Redesigning a minibinder against a Neisseriaceae adhesin

The binder covered a stretch of strands on a Neisseriaceae adhesin, along with neighbouring loops and a short helix. That surface mixed aromatic and aliphatic side chains with histidines, glutamines and arginines. Every structure and outcome described here came from computer prediction, and none was measured.

Target sequence: MPAAILVYAALLLGSTSAAASDNSDILFYCQTANGKQVHIQQHGGNVRYRFGKNLVHSELEFTQPKTQVYHRNFTVDDNGYRAHARQMWLHNGNADYVTTVLYLSKGTVYSLSVYHDGKYAEISCQRRHAFENITLIDALPELPDDF

Starting binder, 94 residues: MSIAEKIKEGLKDSFDKVTIQEIDPDNPDKAIIFAEKDDEDTIVTASINKEEGEYYAVLLLFRKSDGDSLVLASGLALNSDEEIAEVVEIIKNL

Co-folded model of the target and the binder:
């Protein structure tokens, strides 16, 4: 089948070019209240986390398979009303790095939390200096119940 | 026209390919615009977000060859045609 051979060759060439282009996207970005940056992107089946004042020379950087980056959607109390919340969960060593977006009536709040060795730290993102790709975050696997 | 469509329209003569990606099914004004030239290894992106009734952009560069990206600017206002045109000019001069 000469058409099958040509399709296979075209798929291999198209796959390498298209996979590199189609697989690159930003999931979450924020400038933190202490003047640093969080940058989380997907590429090639992996998710890359960068944190620091200068992301070219980041203070912390790690990559993990996209299949091990989880999302979680839930509700929180907003002065007697139910408000939606969205999280993305990443893991590195003994730490979990969690982005949270709270869709409160008074405005959307973006933050980063770190859980490490039983300790918890949280920092807010600066207003108008944050971004999330809801479509891509919601396509991540759901956080397991036993996590 | 949406903010994303206005930005795309402003970039169409300066780039070989300009596309819009939806990022929030409940708010079509939140989007990513991708602008690229065929002979360059970079894609300029403008990520449109909304907070408290106001729109703003985060601008990024993606490198086609390895997918790496850098944030160029954030907090760029998009709440008037004048502000949108300013962001278009910033993108064109990257």
């Amino acid at each position: 089948m000469p058409a099958a051979i040509l399709v296979y060759a075209a798929l291999l060439l198209g796959s390498t070019s298209a996979a590199a282009s189609d697989n690159s996207d930003i999931l979450f970005y924020c400038q933190t209240a202490n003047g640093k940056q969080v940058h989380i992107q997907q590429h090639g089946g992996n998710v890359r986390y960068r944190f620091g004042k200068n992301l070219v020379h980041s203070e912390l950087e790690f990559t993990q398979p996209k299949t091990q980056v989880y999302h979680r959607n839930f509700t929180v109390d907003d002065n007697g009303y139910r408000a939606h919340a969205r999280q993305m969960w990443l893991h590195n060593g003994n730490a979990d790095y969690v982005t949270t977006v709270l869709y409160l009536s008074k405005g959307t709040v973006y933050s980063l939390s770190v859980y490490h060795d039983g300790k918890y730290a949280e920092i807010s993102c600066q207003r108008r200096h944050a971004f999330e790709n809801i479509t891509l975050i919601d396509a991540l696997p759901e956080l397991p119940d036993d996590f | 026209m949406s903010i994303a469509e206005k930005i795309k329209e402003g970039l169409k003569d300066s780039f070989d390919k300009v596309t819009i990606q939806e990022i929030d099914p409940d708010n079509p004004d939140k989007a990513i615009i991708f602008a690229e030239k065929d002979d360059e290894d970079t894609i300029v992106t403008a990520s449109i977000n909304k907070e408290e009734g106001e729109y703003y952009a985060v601008l990024l560069l993606f490198r086609k060859s390895d997918g790496d990206s850098l944030v160029l600017a954030s907090g760029l206002a998009l709440n008037s045609d004048e502000e949108i045109a300013e962001v278009v000019e910033i993108i064109k001069n990257l």

Each mutant was compared with the reference, the best design up to that point, and all replacements were in the binder.

1. With E54->P and D68->S, predicted affinity fell. Both strand residues had formed salt bridges, E54 with target R128 and D68 with target R48 and R50. Proline only rested against R128, serine hardly reached its arginines, and the binder shifted. Lost charge pairing or a proline-distorted strand could have been responsible.

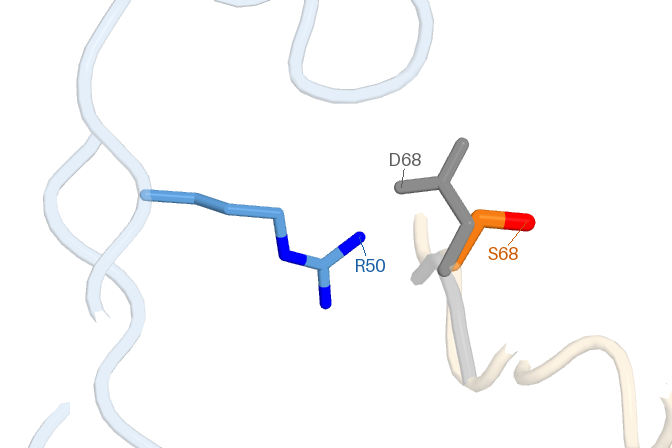
D68->S near target R50, with the old side chain gray, the new one orange and target residues blue. Only one of the repeated predictions is pictured each time, with dashes for its possible hydrogen bonds; a bond that most other predictions lack is treated as absent in the text.

2. D24->K alone brought a large predicted loss. This loop aspartate had lain against target I134, and with lysine the model could not place the binder reliably. The new positive charge may have been unwelcome near target R86.

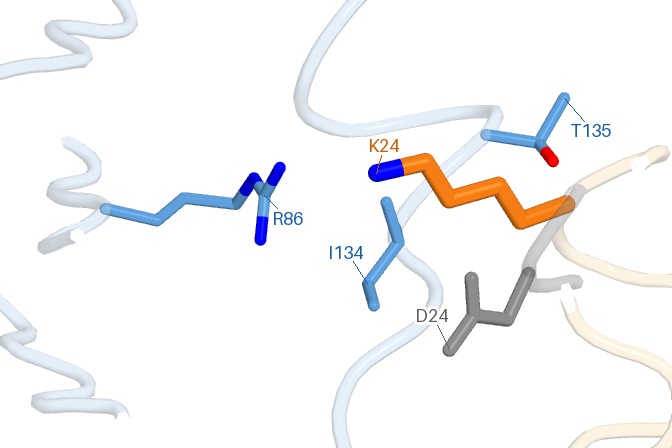
D24->K on the reference pose, with target R86, I134 and T135.

3. Predicted affinity fell steeply with Y56->D and D66->Q. The strand tyrosine had leaned on target R128 and hydrogen-bonded to the backbone of target A130, while the backbone of loop residue D66 bonded to target H43. No dependable complex emerged, perhaps because aspartate lacked the ring's reach and surface.

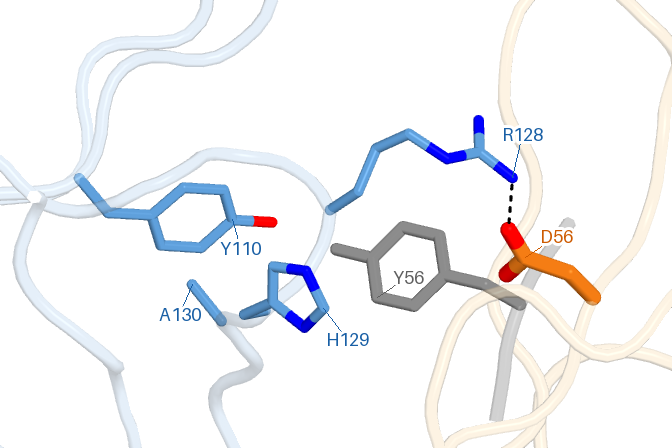
Y56->D with target Y110, R128, H129 and A130.

4. Combining F62->L, K64->R, S74->A and G75->A gave a large predicted loss. On the strands, F62 had covered target S24, D25 and I26, S74 had hydrogen-bonded to target Q31 and H129, and G75 had paired backbones with target R128; loop residue K64 was peripheral. Alanine removed the serine's hydroxyl, but with the binder's position unresolved, no single cause stood out.

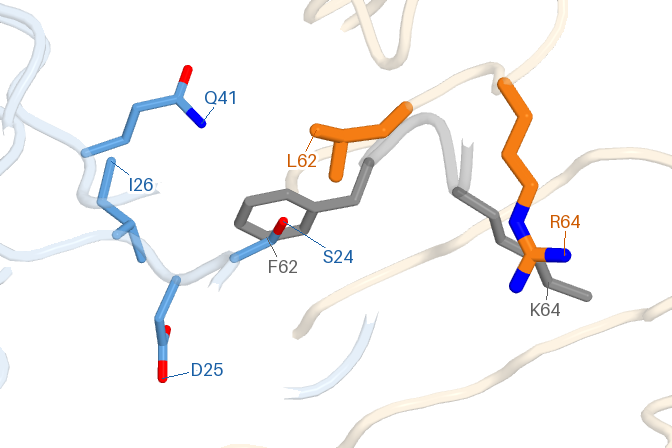
F62->L and K64->R on the reference pose, with target S24, D25, I26 and Q41.

5. I32->F lowered predicted affinity. The larger strand residue kept isoleucine's contact with target F131 and also reached target N133, but binder I23 lost touch with F131. The ring may have crowded a spot that isoleucine already filled.

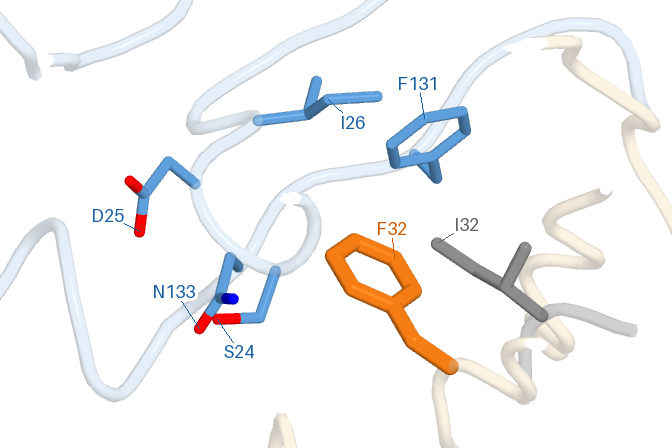
I32->F with target I26, F131 and N133.

6. A predicted loss followed V71->F. Valine had sat against target Y29 from the last strand, whereas phenylalanine found no lasting partner. Binder L72 met Y29 instead, and binder S69 lost its hydrogen bonds to target H39 and Q41, suggesting that the extra bulk disturbed the strand's fit.

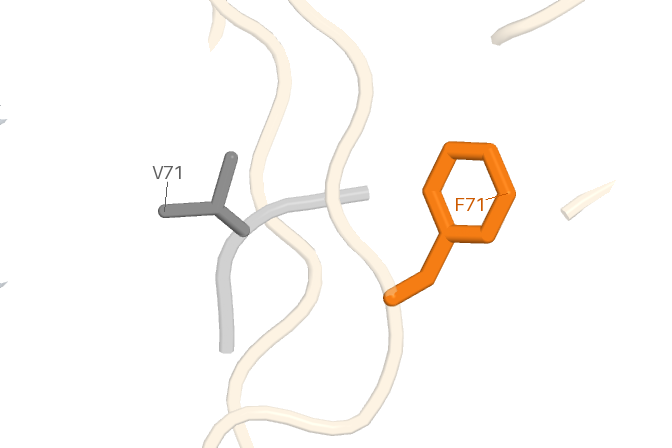
V71->F, with no target residue close enough to draw.

7. L60->K with D68->N sent predicted affinity far down, leaving no credible complex. Lysine put a charge where the strand leucine had touched hydrophobic target I26, and asparagine removed the charge facing target R48 and R50. Burying lysine seemed a plausible cost, though it was not tested alone.

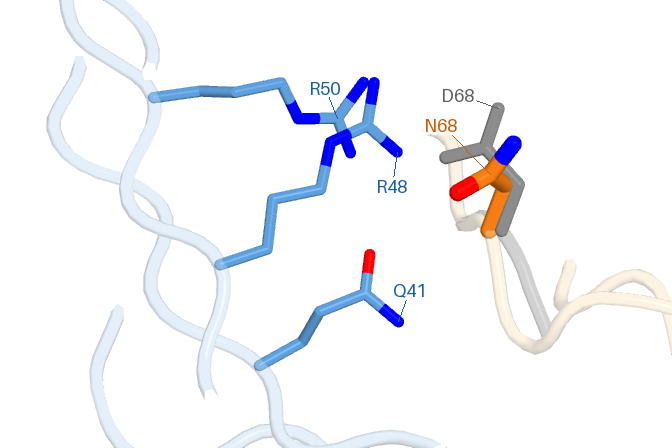
D68->N on the reference pose, with target Q41, R48 and R50.

8. The strand replacements S47->F, E54->N, D68->E and S74->R produced a large predicted loss. Bulky groups replaced the serines facing target F131 and target Q31 and H129, while position 54 lost the charge that paired with target R128. Crowding was conceivable, but the model settled on no arrangement that could show it.

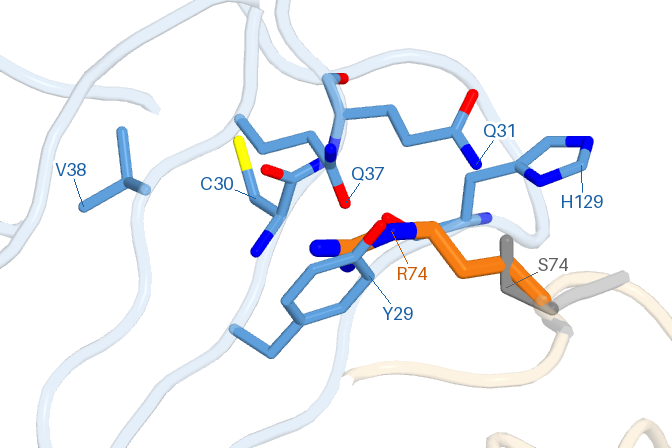
S74->R on the reference pose, with target Y29, Q31, Q37 and H129.

9. For I23->N and Y56->E, predicted affinity fell sharply. Loop residue I23 had nestled against target F131 and N133, its backbone bonded to target I134 and T135. The mutant had no trustworthy placement. As in mutant 3, an acid had replaced the tyrosine beside target R128, hinting that opposite charge could not substitute for the ring.

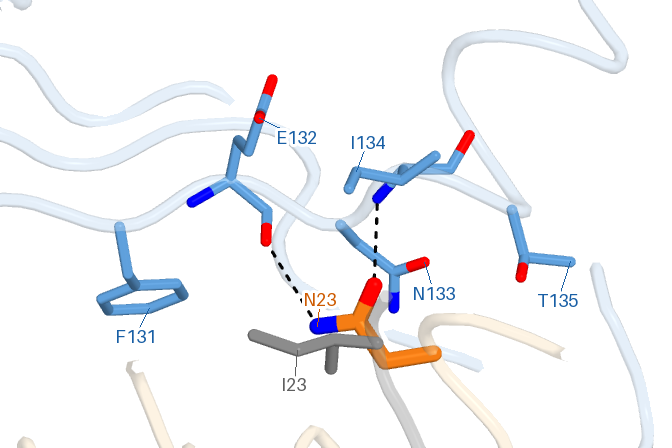
I23->N with target F131, N133, I134 and T135.

10. Y56->R and D66->F led to a large predicted loss, with no convincing complex. Arginine brought like charge toward target R128, and phenylalanine put a hydrophobic ring in the loop by target H43. Acidic and basic replacements of Y56 had now both fared badly, though always alongside another change.

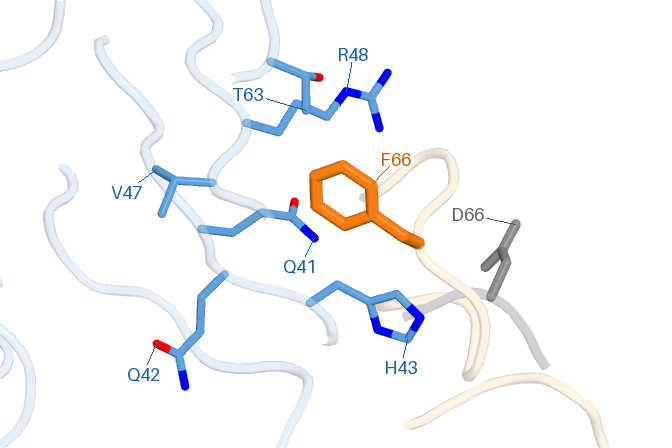
D66->F with target Q41, H43 and R48.

11. With S47->A and D68->L, predicted affinity rose, and this mutant became the reference. Alanine kept the contact with target F131, probably suiting the ring better than a hydroxyl had. Leucine only grazed target R48 and R50, so the salt bridges there proved dispensable in this combination. Neither replacement could be credited alone.

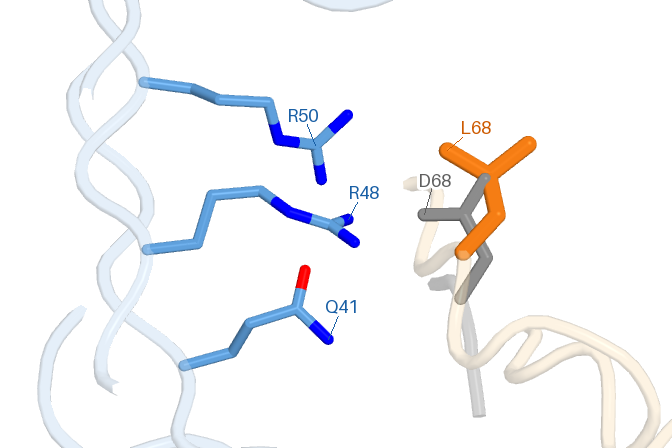
D68->L with target Q41, R48 and R50.

12. K17->E and I43->L left predicted affinity about the same, and the reference stayed. Neither strand position held a persistent target contact before or after, which probably explained the indifference.

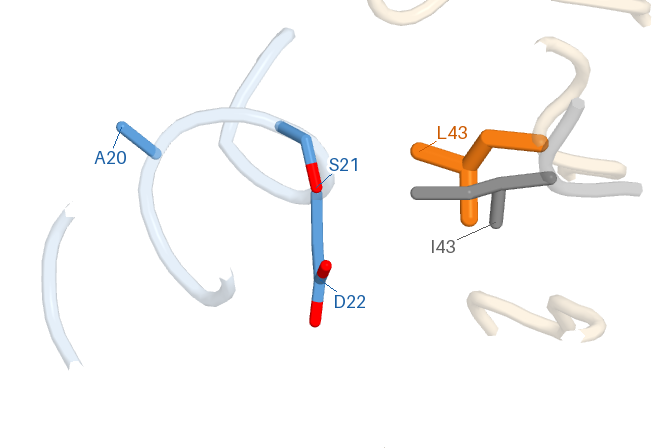
I43->L with target A20, S21 and D22.

13. A large predicted loss came with E51->H, E52->T, F62->W and S74->N. E51, on a strand, had touched target R127 and bonded to the backbone of target R128, and loop residue E52 had formed a salt bridge with R127. Those acids went, together with the serine facing target Q31 and H129, while the now marginal F62 grew. The binder's position became uncertain, obscuring the cause.

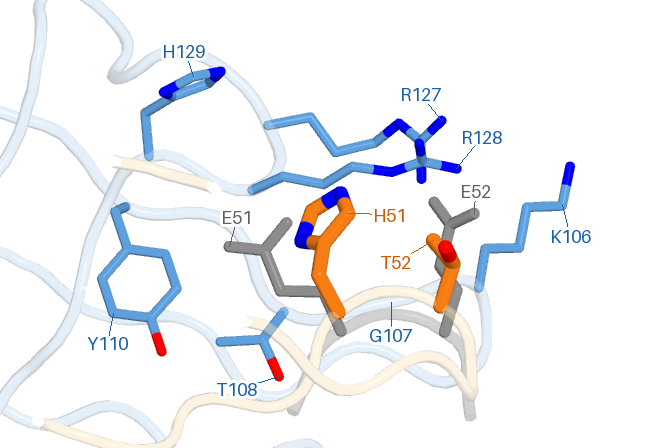
E51->H and E52->T on the reference pose, with target T108, R127 and R128.

14. E51->N alone gave a predicted gain and became the reference. The shorter, neutral side chain left target R127 and R128 to lie against target T108 and hydrogen-bond to its backbone. Binder Y56 also traded a bond to R128 for bonds to the backbones of target R127 and A130. The small amide apparently fitted this corner better.

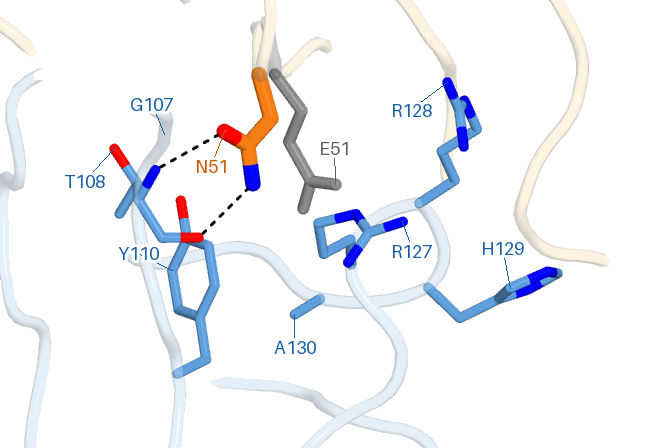
E51->N with target T108, R127 and R128.

15. Predicted affinity held roughly level with I43->S, which was not kept. Isoleucine had only brushed target S21, and serine made no stable contact. Hydrogen bonds from binder Q21 to target D25 and binder D66 to target H43 disappeared at little apparent cost.

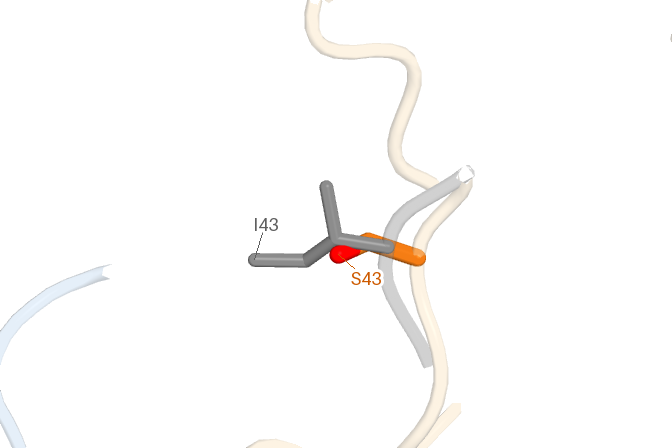
I43->S, with no target residue close enough to draw.

16. L11->V, I23->T, F62->E and S69->Q together raised predicted affinity and were carried forward. Threonine gave up target F131 but kept the backbone pairing with target I134 and T135. On the last strand, glutamine retained serine's bonds to target H39 and R50 and added packing against target H39 and Q41, a possible source of the gain. E62 largely let go of target S24 and I26, helix position 11 stayed off the interface, and the binder shifted.

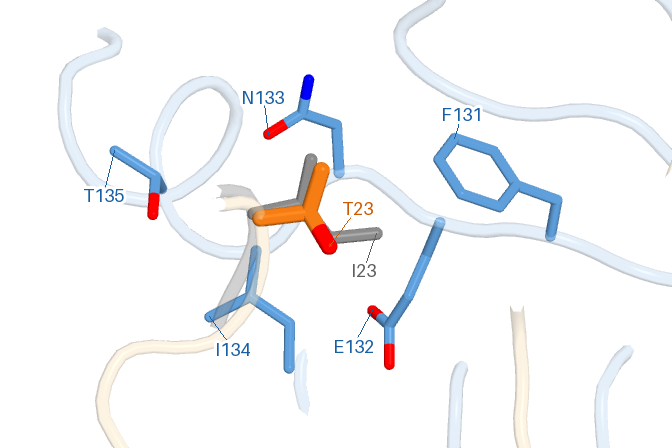
I23->T with target F131, N133, I134 and T135.

17. Predicted affinity fell with T23->H, F34->H, N51->Y and D66->Q. Histidine 23 reached target F131 and the E132 backbone, while strand position 34 stayed marginal and Q66 kept the backbone bond to target H43. Tyrosine 51 abandoned target T108 for target Y110, R127 and R128. The binder moved and its E54 lost the salt bridge to R128, suggesting that the larger rings displaced better contacts.

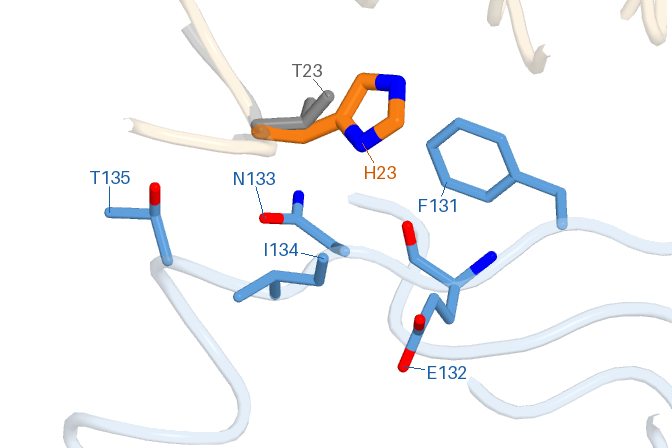
T23->H with target F131, E132, N133 and T135.

18. K30->M, I48->L, E52->L and D66->E caused a large predicted loss. In a shifted complex, loop residue M30 met target S24, and strand residue L48 barely reached target I26. L52 lacked the salt bridge to target R127, and E66 lost touch with target H43. Removing the charge at 52 may have helped unseat the binder.

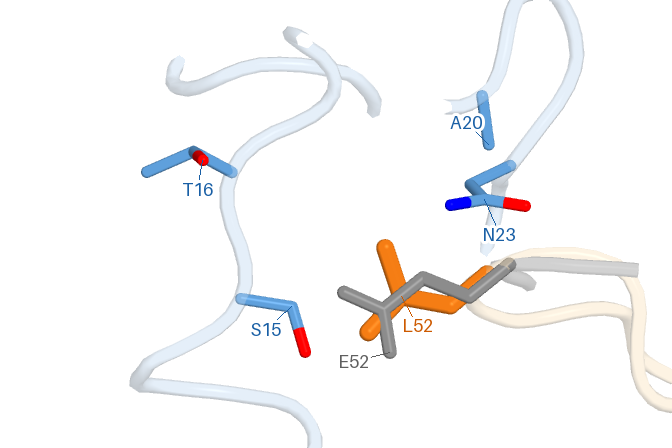
E52->L with target S15, T16, A20 and N23.

Mutant 16 was the best design overall, with a confidently modelled interface and a large predicted gain over the start. It carried L11->V, I23->T, S47->A, E51->N, F62->E, D68->L and S69->Q.

Final binder: MSIAEKIKEGVKDSFDKVTIQETDPDNPDKAIIFAEKDDEDTIVTAAINKNEGEYYAVLLLERKSDGLQLVLASGLALNSDEEIAEVVEIIKNL

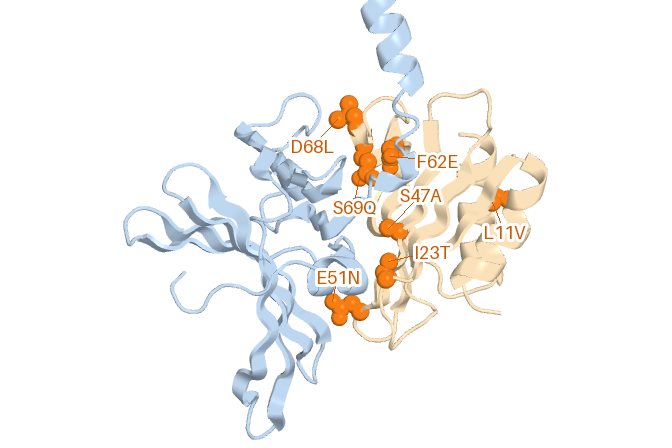
The final complex, with the target pale blue, the binder pale orange and side chains that differed from the start as orange spheres.

The predictions favored compact hydrophobic side chains against the target's aromatics: binder I32 and A47 on F131, and V58 and V71 on Y29. Around the target's R127 and R128, they favored keeping the binder's acidic E52 and E54 and its Y56, although these were only ever changed in combinations. A small amide at binder position 51 suited target T108, and another, N49, bonded to target Y110 and A130.

Elsewhere, the best design paired the backbone of its T23 with target I134 and T135, and offered polar Q69 to target H39 and Q41 and small S74 to target Q31 and H129. It needed neither an aromatic at 62 nor an acid at 68, and position 43 mattered little. The clearest things to avoid, each a predicted loss on its own, were lysine at binder position 24 and phenylalanine at 32 or 71.